User: The target is a putative metal-binding protein from Rhodospirillales.

Target sequence: MSELPSHTLHICVTCRPKGASPDAVRDGRLLFEAVAALHAEWPARDQVALNGVECMSGCDRACTVALSGPGKPSYLFCDKAPTPETAAAALDLAAQYAASDTGVLMRGDRPGPFRSGILAKIPPAAL

Starting minibinder sequence: MSEDREWYLENLMAEGFTRKEARKILDEVEEYARKNGITSQMEFSMVLFTHADKVQEAKEAAAAS

Co-folded model of the target and the binder:
Amino acid sequence: MSELPSHTLHICVTCRPKGASPDAVRDGRLLFEAVAALHAEWPARDQVALNGVECMSGCDRACTVALSGPGKPSYLFCDKAPTPETAAAALDLAAQYAASDTGVLMRGDRPGPFRSGILAKIPPAAL
Amino acid sequence: MSEDREWYLENLMAEGFTRKEARKILDEVEEYARKNGITSQMEFSMVLFTHADKVQEAKEAAAAS
């Protein structure tokens, strides 16, 4: 029973901290690669696609992570460290999002790295 | 318009605000947006939810002290 993913976890691959060398590996690339490694082994990978994107309007607040899904709010998170803990938490968050009928994610229910750092919430597309 | 306002209120309450707190925050940010010519949904949302996030962080920090 495999279907194309209807939900997407987006990670900005171009994000870097202010003042970082332009030649350094970007923090967004590091986070994306950590998530991709976990996503490949993730039981829910058929429900949530992983997408690397360039520039989500939050690059000054590295790292940025977004969620989208049909009929659900879109989320944009910022200030995420490019660490394995954050990568695992991003997938935990994506699972909560996919399982939620409304897509509303209560602050207290989110994984610790994603309790704060909301940059934006966008209403679902107009009907 | 009123559908958008209710949506924002519900999503502020998801961050832990009471409805009264959410109304106050939304009113303040709507006024700020009007004064500063903010008309895009993305920019409005960024102003609103980054402000709300800072308010909740401050409340949590005060409660932990």

Advisor: All the structures and outcomes discussed here are computed predictions, and none is an experimental measurement.

User: The first trial puts F49Q and T50Y into the starting binder. Is this predicted to strengthen or weaken binding?

Advisor: It is predicted to weaken it greatly, so the starting design remains the incumbent, the best so far. In the binder's third helix, F49 rests against target I118, A120 and K121, and T50 against target L119. The variant cannot be placed reliably on the target. Glutamine may be too polar for this patch, or tyrosine too bulky, but the pair cannot be separated.

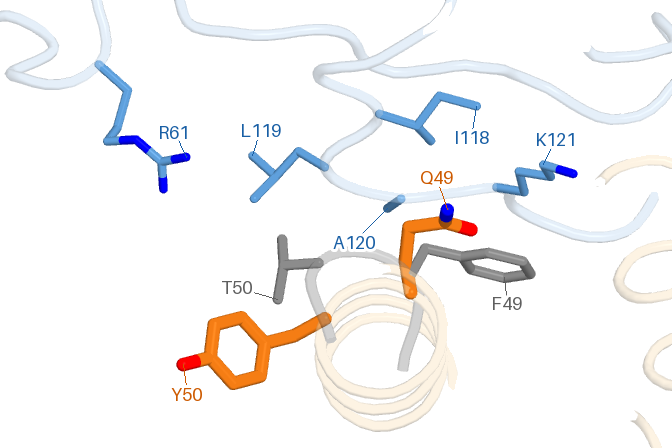
Close-up of F49Q and T50Y, with old side chains in gray, new ones in orange, and target R61, I118, L119, A120 and K121 in blue. Each close-up shows one of several predicted models, with close polar atoms joined by dashes; the text follows the consensus of the predictions, so the two can differ.

User: Does a variant with Y8W, E15N, E57Q and E60K lose or gain predicted affinity relative to the incumbent?

Advisor: It loses a great deal of predicted affinity, and its position on the target becomes uncertain. In the incumbent, binder E15 forms salt bridges with target R107, R110 and K121, and E60 with target R107 and R115. Binder E57 hydrogen-bonds to target S116, while Y8 only grazes target P123. Removing acids and adding a lysine probably suits this positively charged surface poorly.

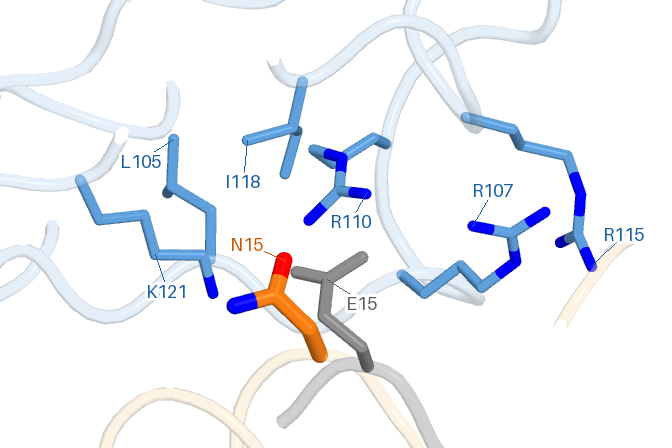
E15N laid onto the earlier design's pose, near target R107, R110, R115 and K121.

User: Compare the A14R and E57G variant with the incumbent: which is expected to bind more tightly?

Advisor: The incumbent is expected to. Binder A14 touches target M106 and makes a backbone-to-backbone hydrogen bond with target R107. Arginine reaches target V104 as well as M106 but loses that bond, while glycine at 57 gives up target S116. Elsewhere, binder N11 gains a hydrogen bond to target K121, but E15 and D53 lose their salt bridges to target R107, and T50 leaves target L119. The loosened hold on that target arginine may outweigh the gains.

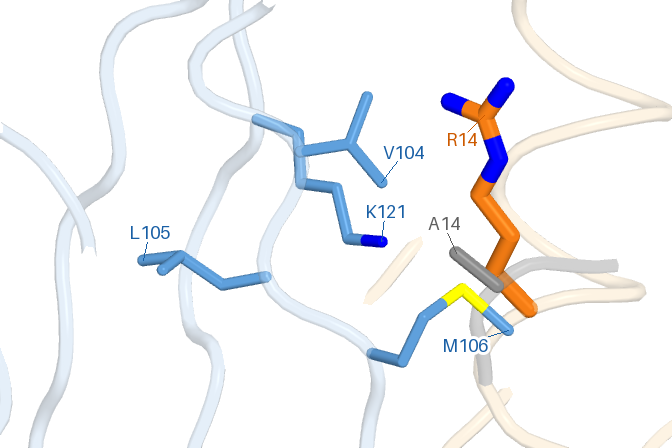
A14R beside target V104, L105, M106 and K121.

User: Do Y8T, E15D, D53E and E60A together push predicted affinity up or down?

Advisor: Down, in the prediction. The shorter D15 keeps salt bridges to target R110 and K121 but not R107. Binder E53 still touches target S116 and bonds to the G117 backbone, yet also loses its bridge to target R107. A60 gives up target R107 and R115, and T8 has no lasting contact. Binder S45 gains contact with target A120 as T50 loses target L119. Keeping an acid's charge evidently does not guarantee keeping its partners.

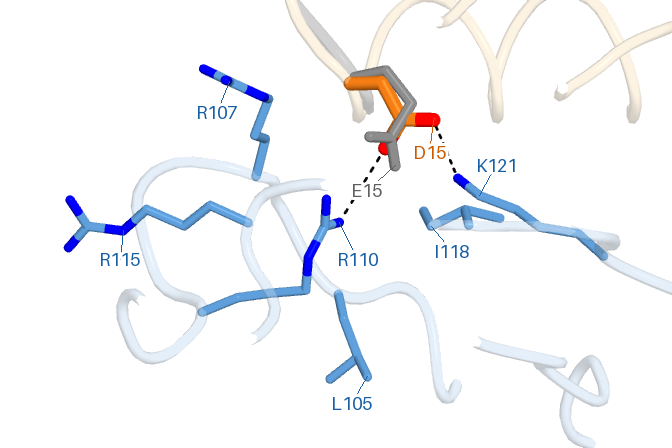
E15D with target R107, R110, R115 and K121.

User: Is predicted binding preserved in the F17L variant?

Advisor: Predicted binding is preserved and improved, making this the new incumbent. Position 17 lies in a binder loop, where neither phenylalanine nor leucine touches the target consistently. Elsewhere, binder E15 gains contact with target I118, and Q41 with target I122. The smaller side chain may let the helices settle differently, though no direct contact explains the gain.

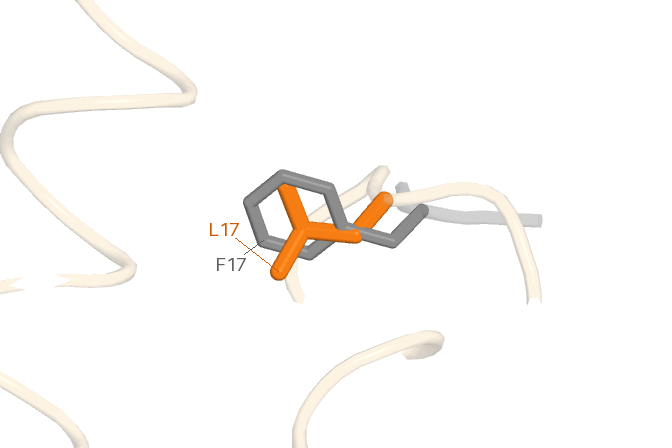
F17L, with no target residue near enough to be drawn.

User: With F17L carried forward, are N11R and S45T predicted to strengthen or weaken binding?

Advisor: They are predicted to weaken it sharply, leaving no dependable bound arrangement. In the incumbent, N11 in the first helix lies against target K121 and shares a backbone hydrogen bond with it, while binder S45 bonds to that lysine's backbone. Arginine could repel the lysine, and threonine's extra methyl could crowd the backbone. Either or both may be responsible.

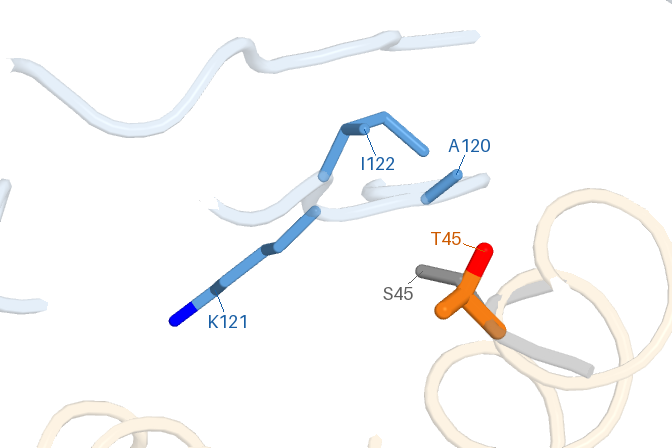
S45T next to target A120, K121 and I122.

User: Does the M1Q and Q56A variant lose or gain affinity in the model?

Advisor: It gains modelled affinity, and both substitutions join the incumbent. Binder position 1 has no stable target contact before or after. At 56, in the third helix, alanine lies against target R107 as glutamine does, and binder E15 loses its contact with target I118. These contacts do not explain the improvement, although alanine's preference for helices might contribute.

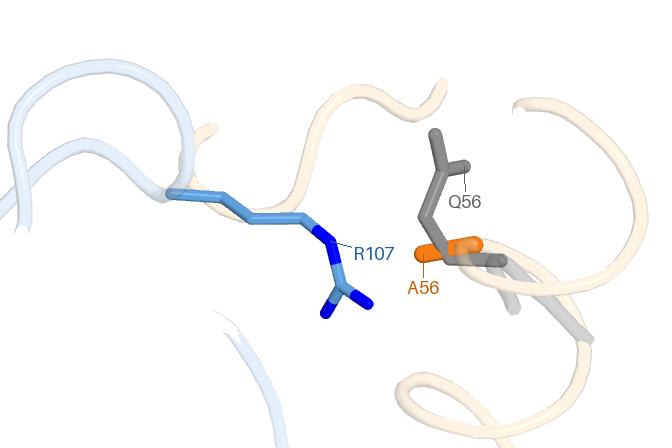
Q56A beside target R107.

User: Compare a variant carrying Q41D, S45W, D53H and E57T with the incumbent: which is predicted to bind more tightly?

Advisor: The prediction favors the incumbent by a wide margin. These substitutions run along the binder's third helix, where Q41 touches target I122 and P123, S45 bonds to the target K121 backbone, D53 engages target R107, S116 and G117, and E57 bonds to target S116. The variant has no trustworthy placement. Tryptophan may not fit where serine does, and losing the acid at 53 could add to the cost.

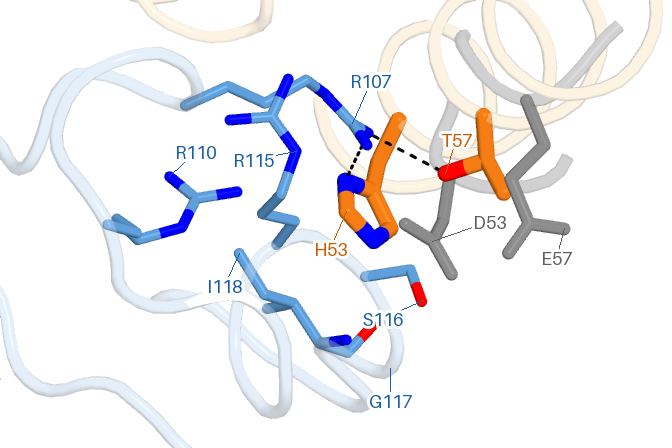
D53H and E57T with target R107, R115, S116 and G117.

User: Does E15M alone push computed affinity up or down?

Advisor: Computed affinity goes far down, and no convincing complex emerges. Methionine is roughly as long as glutamate but uncharged, so it cannot form the salt bridges to target R107, R110 and K121. Because this substitution stands alone, it is good evidence that the negative charge at binder position 15 matters.

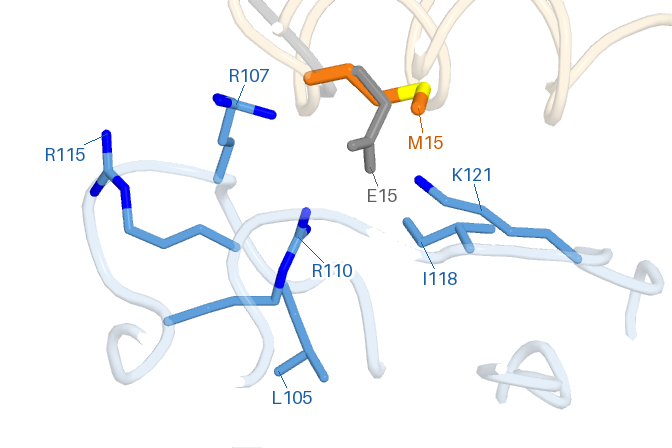
E15M among target R107, R110, I118 and K121.

User: Is binding expected to be preserved with Q41L, S45F, F49I and E57R?

Advisor: No, expected binding is greatly reduced, and the new contacts cannot be read with confidence. Phenylalanine at 45 lacks the hydroxyl that serine offers the target K121 backbone. Isoleucine at 49 removes the ring covering target I118, A120 and K121, and arginine at 57 brings positive charge near target S116, in an already basic region. Any of these could hurt, as could replacing binder Q41 beside target I122 and P123.

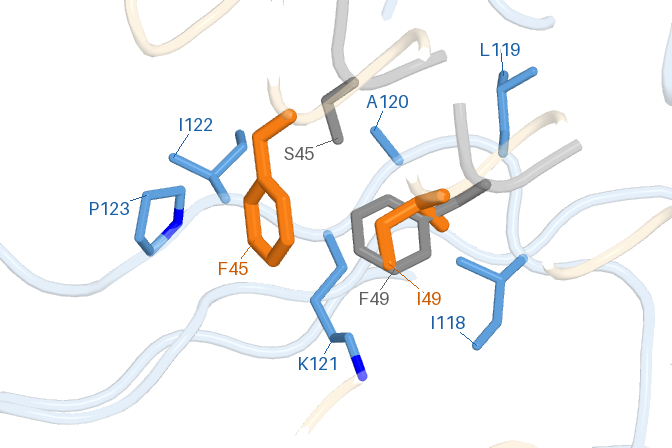
S45F and F49I along target residues I118 through P123.

User: Are E15D, Q41K, M42F and F49L predicted to strengthen or weaken binding?

Advisor: They are predicted to weaken it severely, with no well-defined docking. The earlier variant containing E15D still docks, so the shorter acid is probably not the whole cause. Lysine at 41 adds positive charge, phenylalanine at 42 replaces a flexible methionine against target I122, and leucine at 49 offers less surface to target I118, A120 and K121.

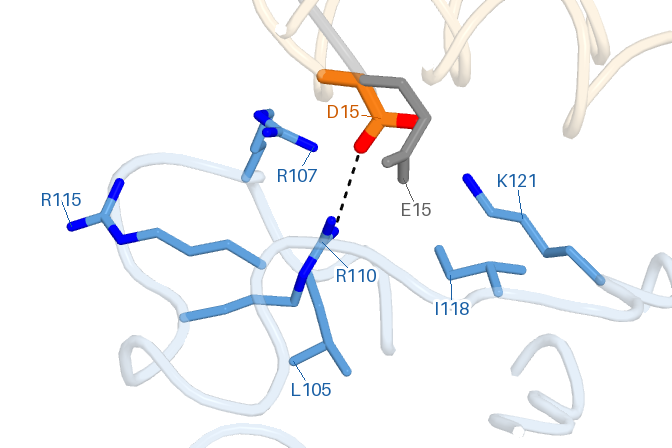
E15D shown with target L105, R107, R110 and K121.

User: Does a variant with W7S, A14L, E15Y and D53Y lose or gain predicted affinity?

Advisor: It loses predicted affinity heavily and finds no settled position. Binder W7 spreads across target P73, K121, I122 and P123, a surface serine is too small to cover. Leucine at 14 adds bulk near target M106, and the tyrosines replace acids that pair with target R107, R110 and K121. Both packing and charge pairing probably suffer.

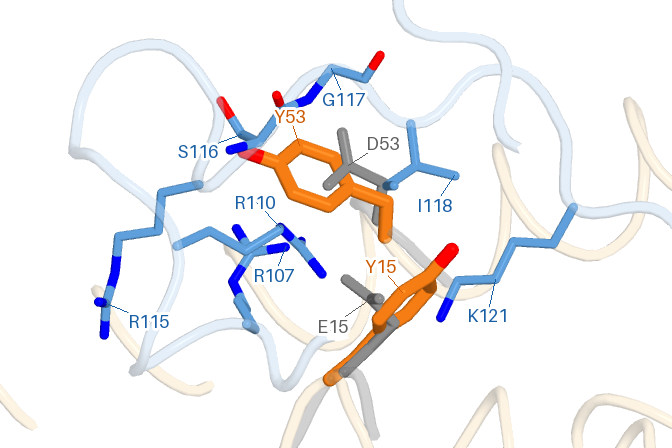
D53Y and E15Y laid onto the earlier design's pose, with target R107, R110, S116, G117 and K121.

User: Between the E15Q and D53T variant and the incumbent, which is modelled to bind more tightly?

Advisor: The incumbent is modelled to bind far more tightly, and the variant's placement is unreliable. Glutamine and threonine can form hydrogen bonds, but cannot replace the salt bridges from binder E15 to target R107, R110 and K121, or from D53 to target R107. Together with E15M, this suggests that the site needs actual charge.

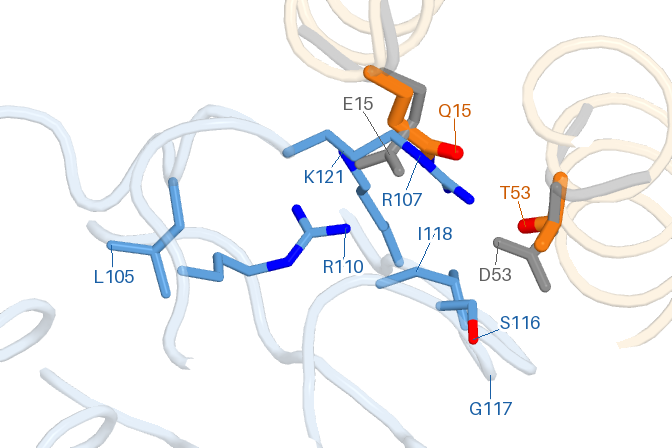
E15Q and D53T overlaid on the earlier design's pose, with target R107, R110, G117 and K121.

User: Do N11D, M46Q, D53Q and A56L move expected affinity up or down?

Advisor: Expected affinity drops steeply, with no clear binding geometry. In the incumbent, N11 engages target K121, M46 lies against target L119, and D53 and A56 both meet target R107. Plausible costs include a polar group against the leucine and a lost salt bridge. The new acid at 11 does not rescue the combination, so where a charge sits probably matters.

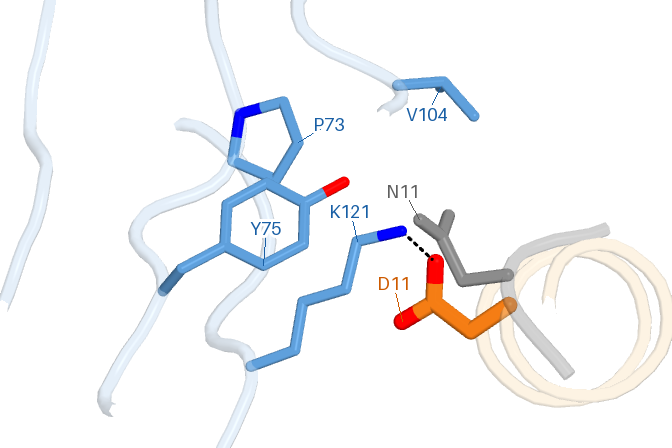
N11D near target P73, Y75, V104 and K121.

User: Is predicted binding preserved with F49W and E57D?

Advisor: Yes, predicted binding is essentially preserved, and the incumbent stays. Tryptophan covers target I118, A120 and K121 as phenylalanine does, suggesting room for a larger ring. Binder D57 trades target S116 for a salt bridge with target R107, while E15 loses its own bridge to that arginine and its packing against target K121. Binder N11 changes how it hydrogen-bonds to target K121, and S45 gains contact with target A120. The exchanges appear to balance.

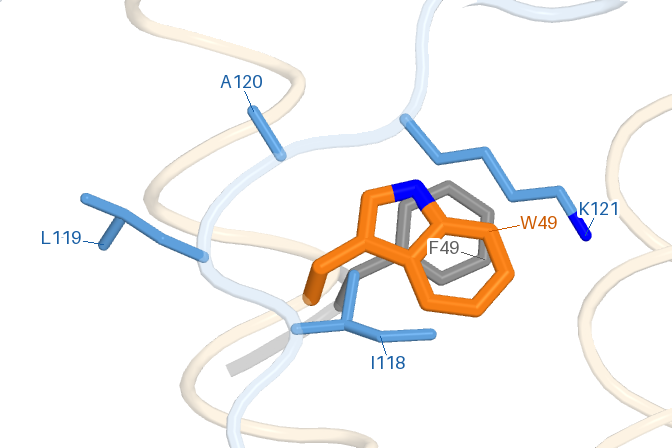
F49W against target I118, L119, A120 and K121.

User: Are E3K, D4Y, H51Y and E57N predicted to strengthen or weaken binding?

Advisor: They are predicted to strengthen it, and all enter the incumbent. In the binder's opening loop, D4 only brushes target L127, whereas Y4 lies against target P123 and L127. N57 hydrogen-bonds to target R107 instead of S116. Binder positions 3 and 51 have no persistent target contact either way. Binder E15 regains target I118 but loses its bridge to target R107, and E60 loses its bridge to target R115. The tyrosine's added nonpolar contact at 4 is a plausible source of the gain, though it is not isolated.

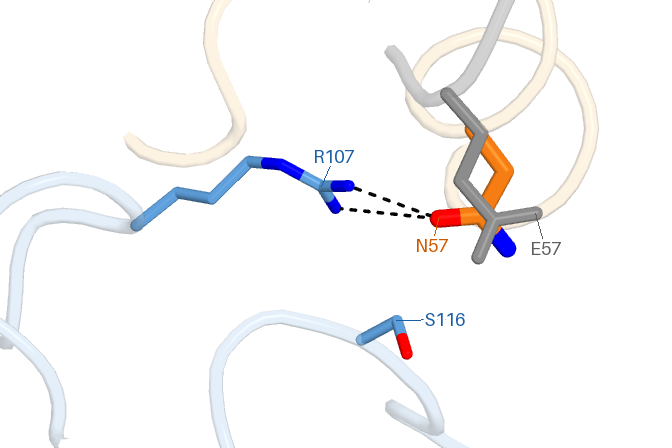
E57N with target R107 and S116.

User: Does the E60I variant lose or gain computed affinity relative to this new incumbent?

Advisor: It loses computed affinity. Isoleucine still touches target R107 but cannot form glutamate's salt bridge, and binder D53 loses its bridge to the same arginine. Nonpolar contact seems a poor replacement for charge pairing here.

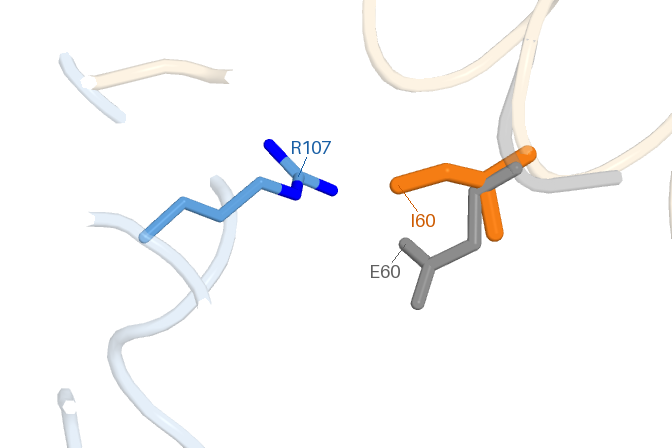
E60I beside target R107.

User: Compare a variant carrying N11I, E15Y, Q41N and F49L with the incumbent: which has the tighter predicted binding?

Advisor: The incumbent has far tighter predicted binding, and the variant's docking is unresolved. E15Y removes the charge that pairs with target R110 and K121, a likely cost given E15M. Binder N11 and F49 also touch target K121, so much of that lysine's surroundings changes at once. The effect of shortening binder Q41, beside target P123, cannot be separated out.

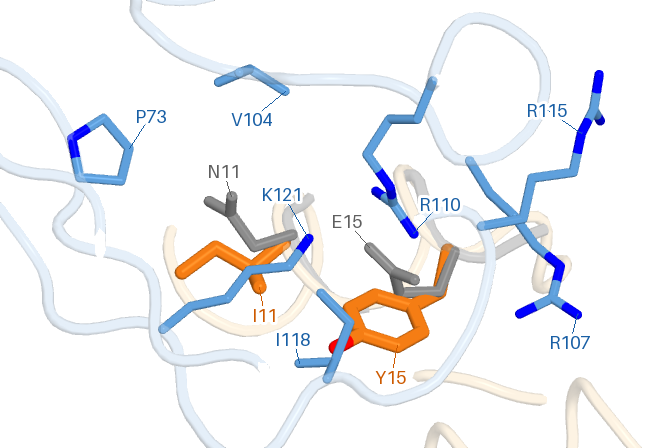
E15Y and N11I laid onto the earlier design's pose, with target P73, V104, R110, I118 and K121.

User: Do M46V, D53E, A56E and N57E push predicted affinity up or down?

Advisor: Predicted affinity goes down. V46 keeps contact with target L119, and binder Y8 gains contact with target P123. E53 bonds to the backbone of target G117 and now I118, but loses the salt bridge to target R107. Binder E56 hardly reaches that arginine, and E57 loses asparagine's hydrogen bond to it. Extra acids apparently do not compensate when they fail to pair with the target.

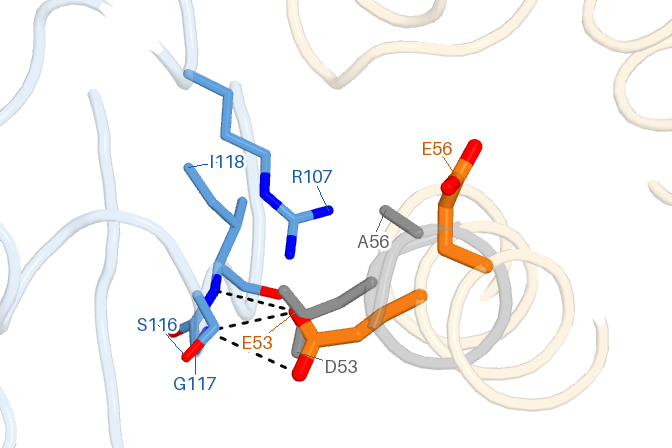
D53E and A56E with target R107, S116, G117 and I118.

User: Which design is best overall, and what does this target want from a binder?

Advisor: The best carries M1Q, E3K, D4Y, F17L, H51Y, Q56A and E57N. It is predicted to bind far better than the starting design, with a confidently modelled interface.

Final sequence: QSKYREWYLENLMAEGLTRKEARKILDEVEEYARKNGITSQMEFSMVLFTYADKVANAKEAAAAS

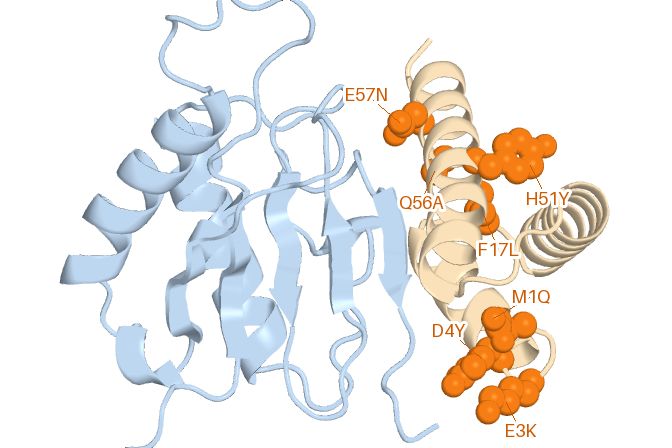
The whole final complex, with the target in pale blue, the binder in pale orange, and side chains that differ from the start as orange spheres.

The predictions favor well-placed acids facing the target's basic residues. Glutamate at binder position 15, paired with target R110 and K121, has the clearest support. Binder D53 and E60 hold target R107, and every variant that still docks but loses the salt bridge from position 53 fares worse. Position 57 need not be acidic, as asparagine serves there.

They also favor close coverage of the target stretch from I118 to L127. That means an aromatic ring at binder position 49, either phenylalanine or tryptophan, with M42, M46 and T50 alongside, and W7 and Y4 around target P123 and L127. Small residues at binder positions 11, 14 and 45 preserve hydrogen bonds involving the backbone. These preferences are less certain, since they rest on modelled contacts and combined substitutions.

The predictions disfavor neutralizing binder E15 or E60, and combinations that replace D53, enlarge S45 or remove the ring at 49. Added negative charge is no substitute for acids that reach their partners.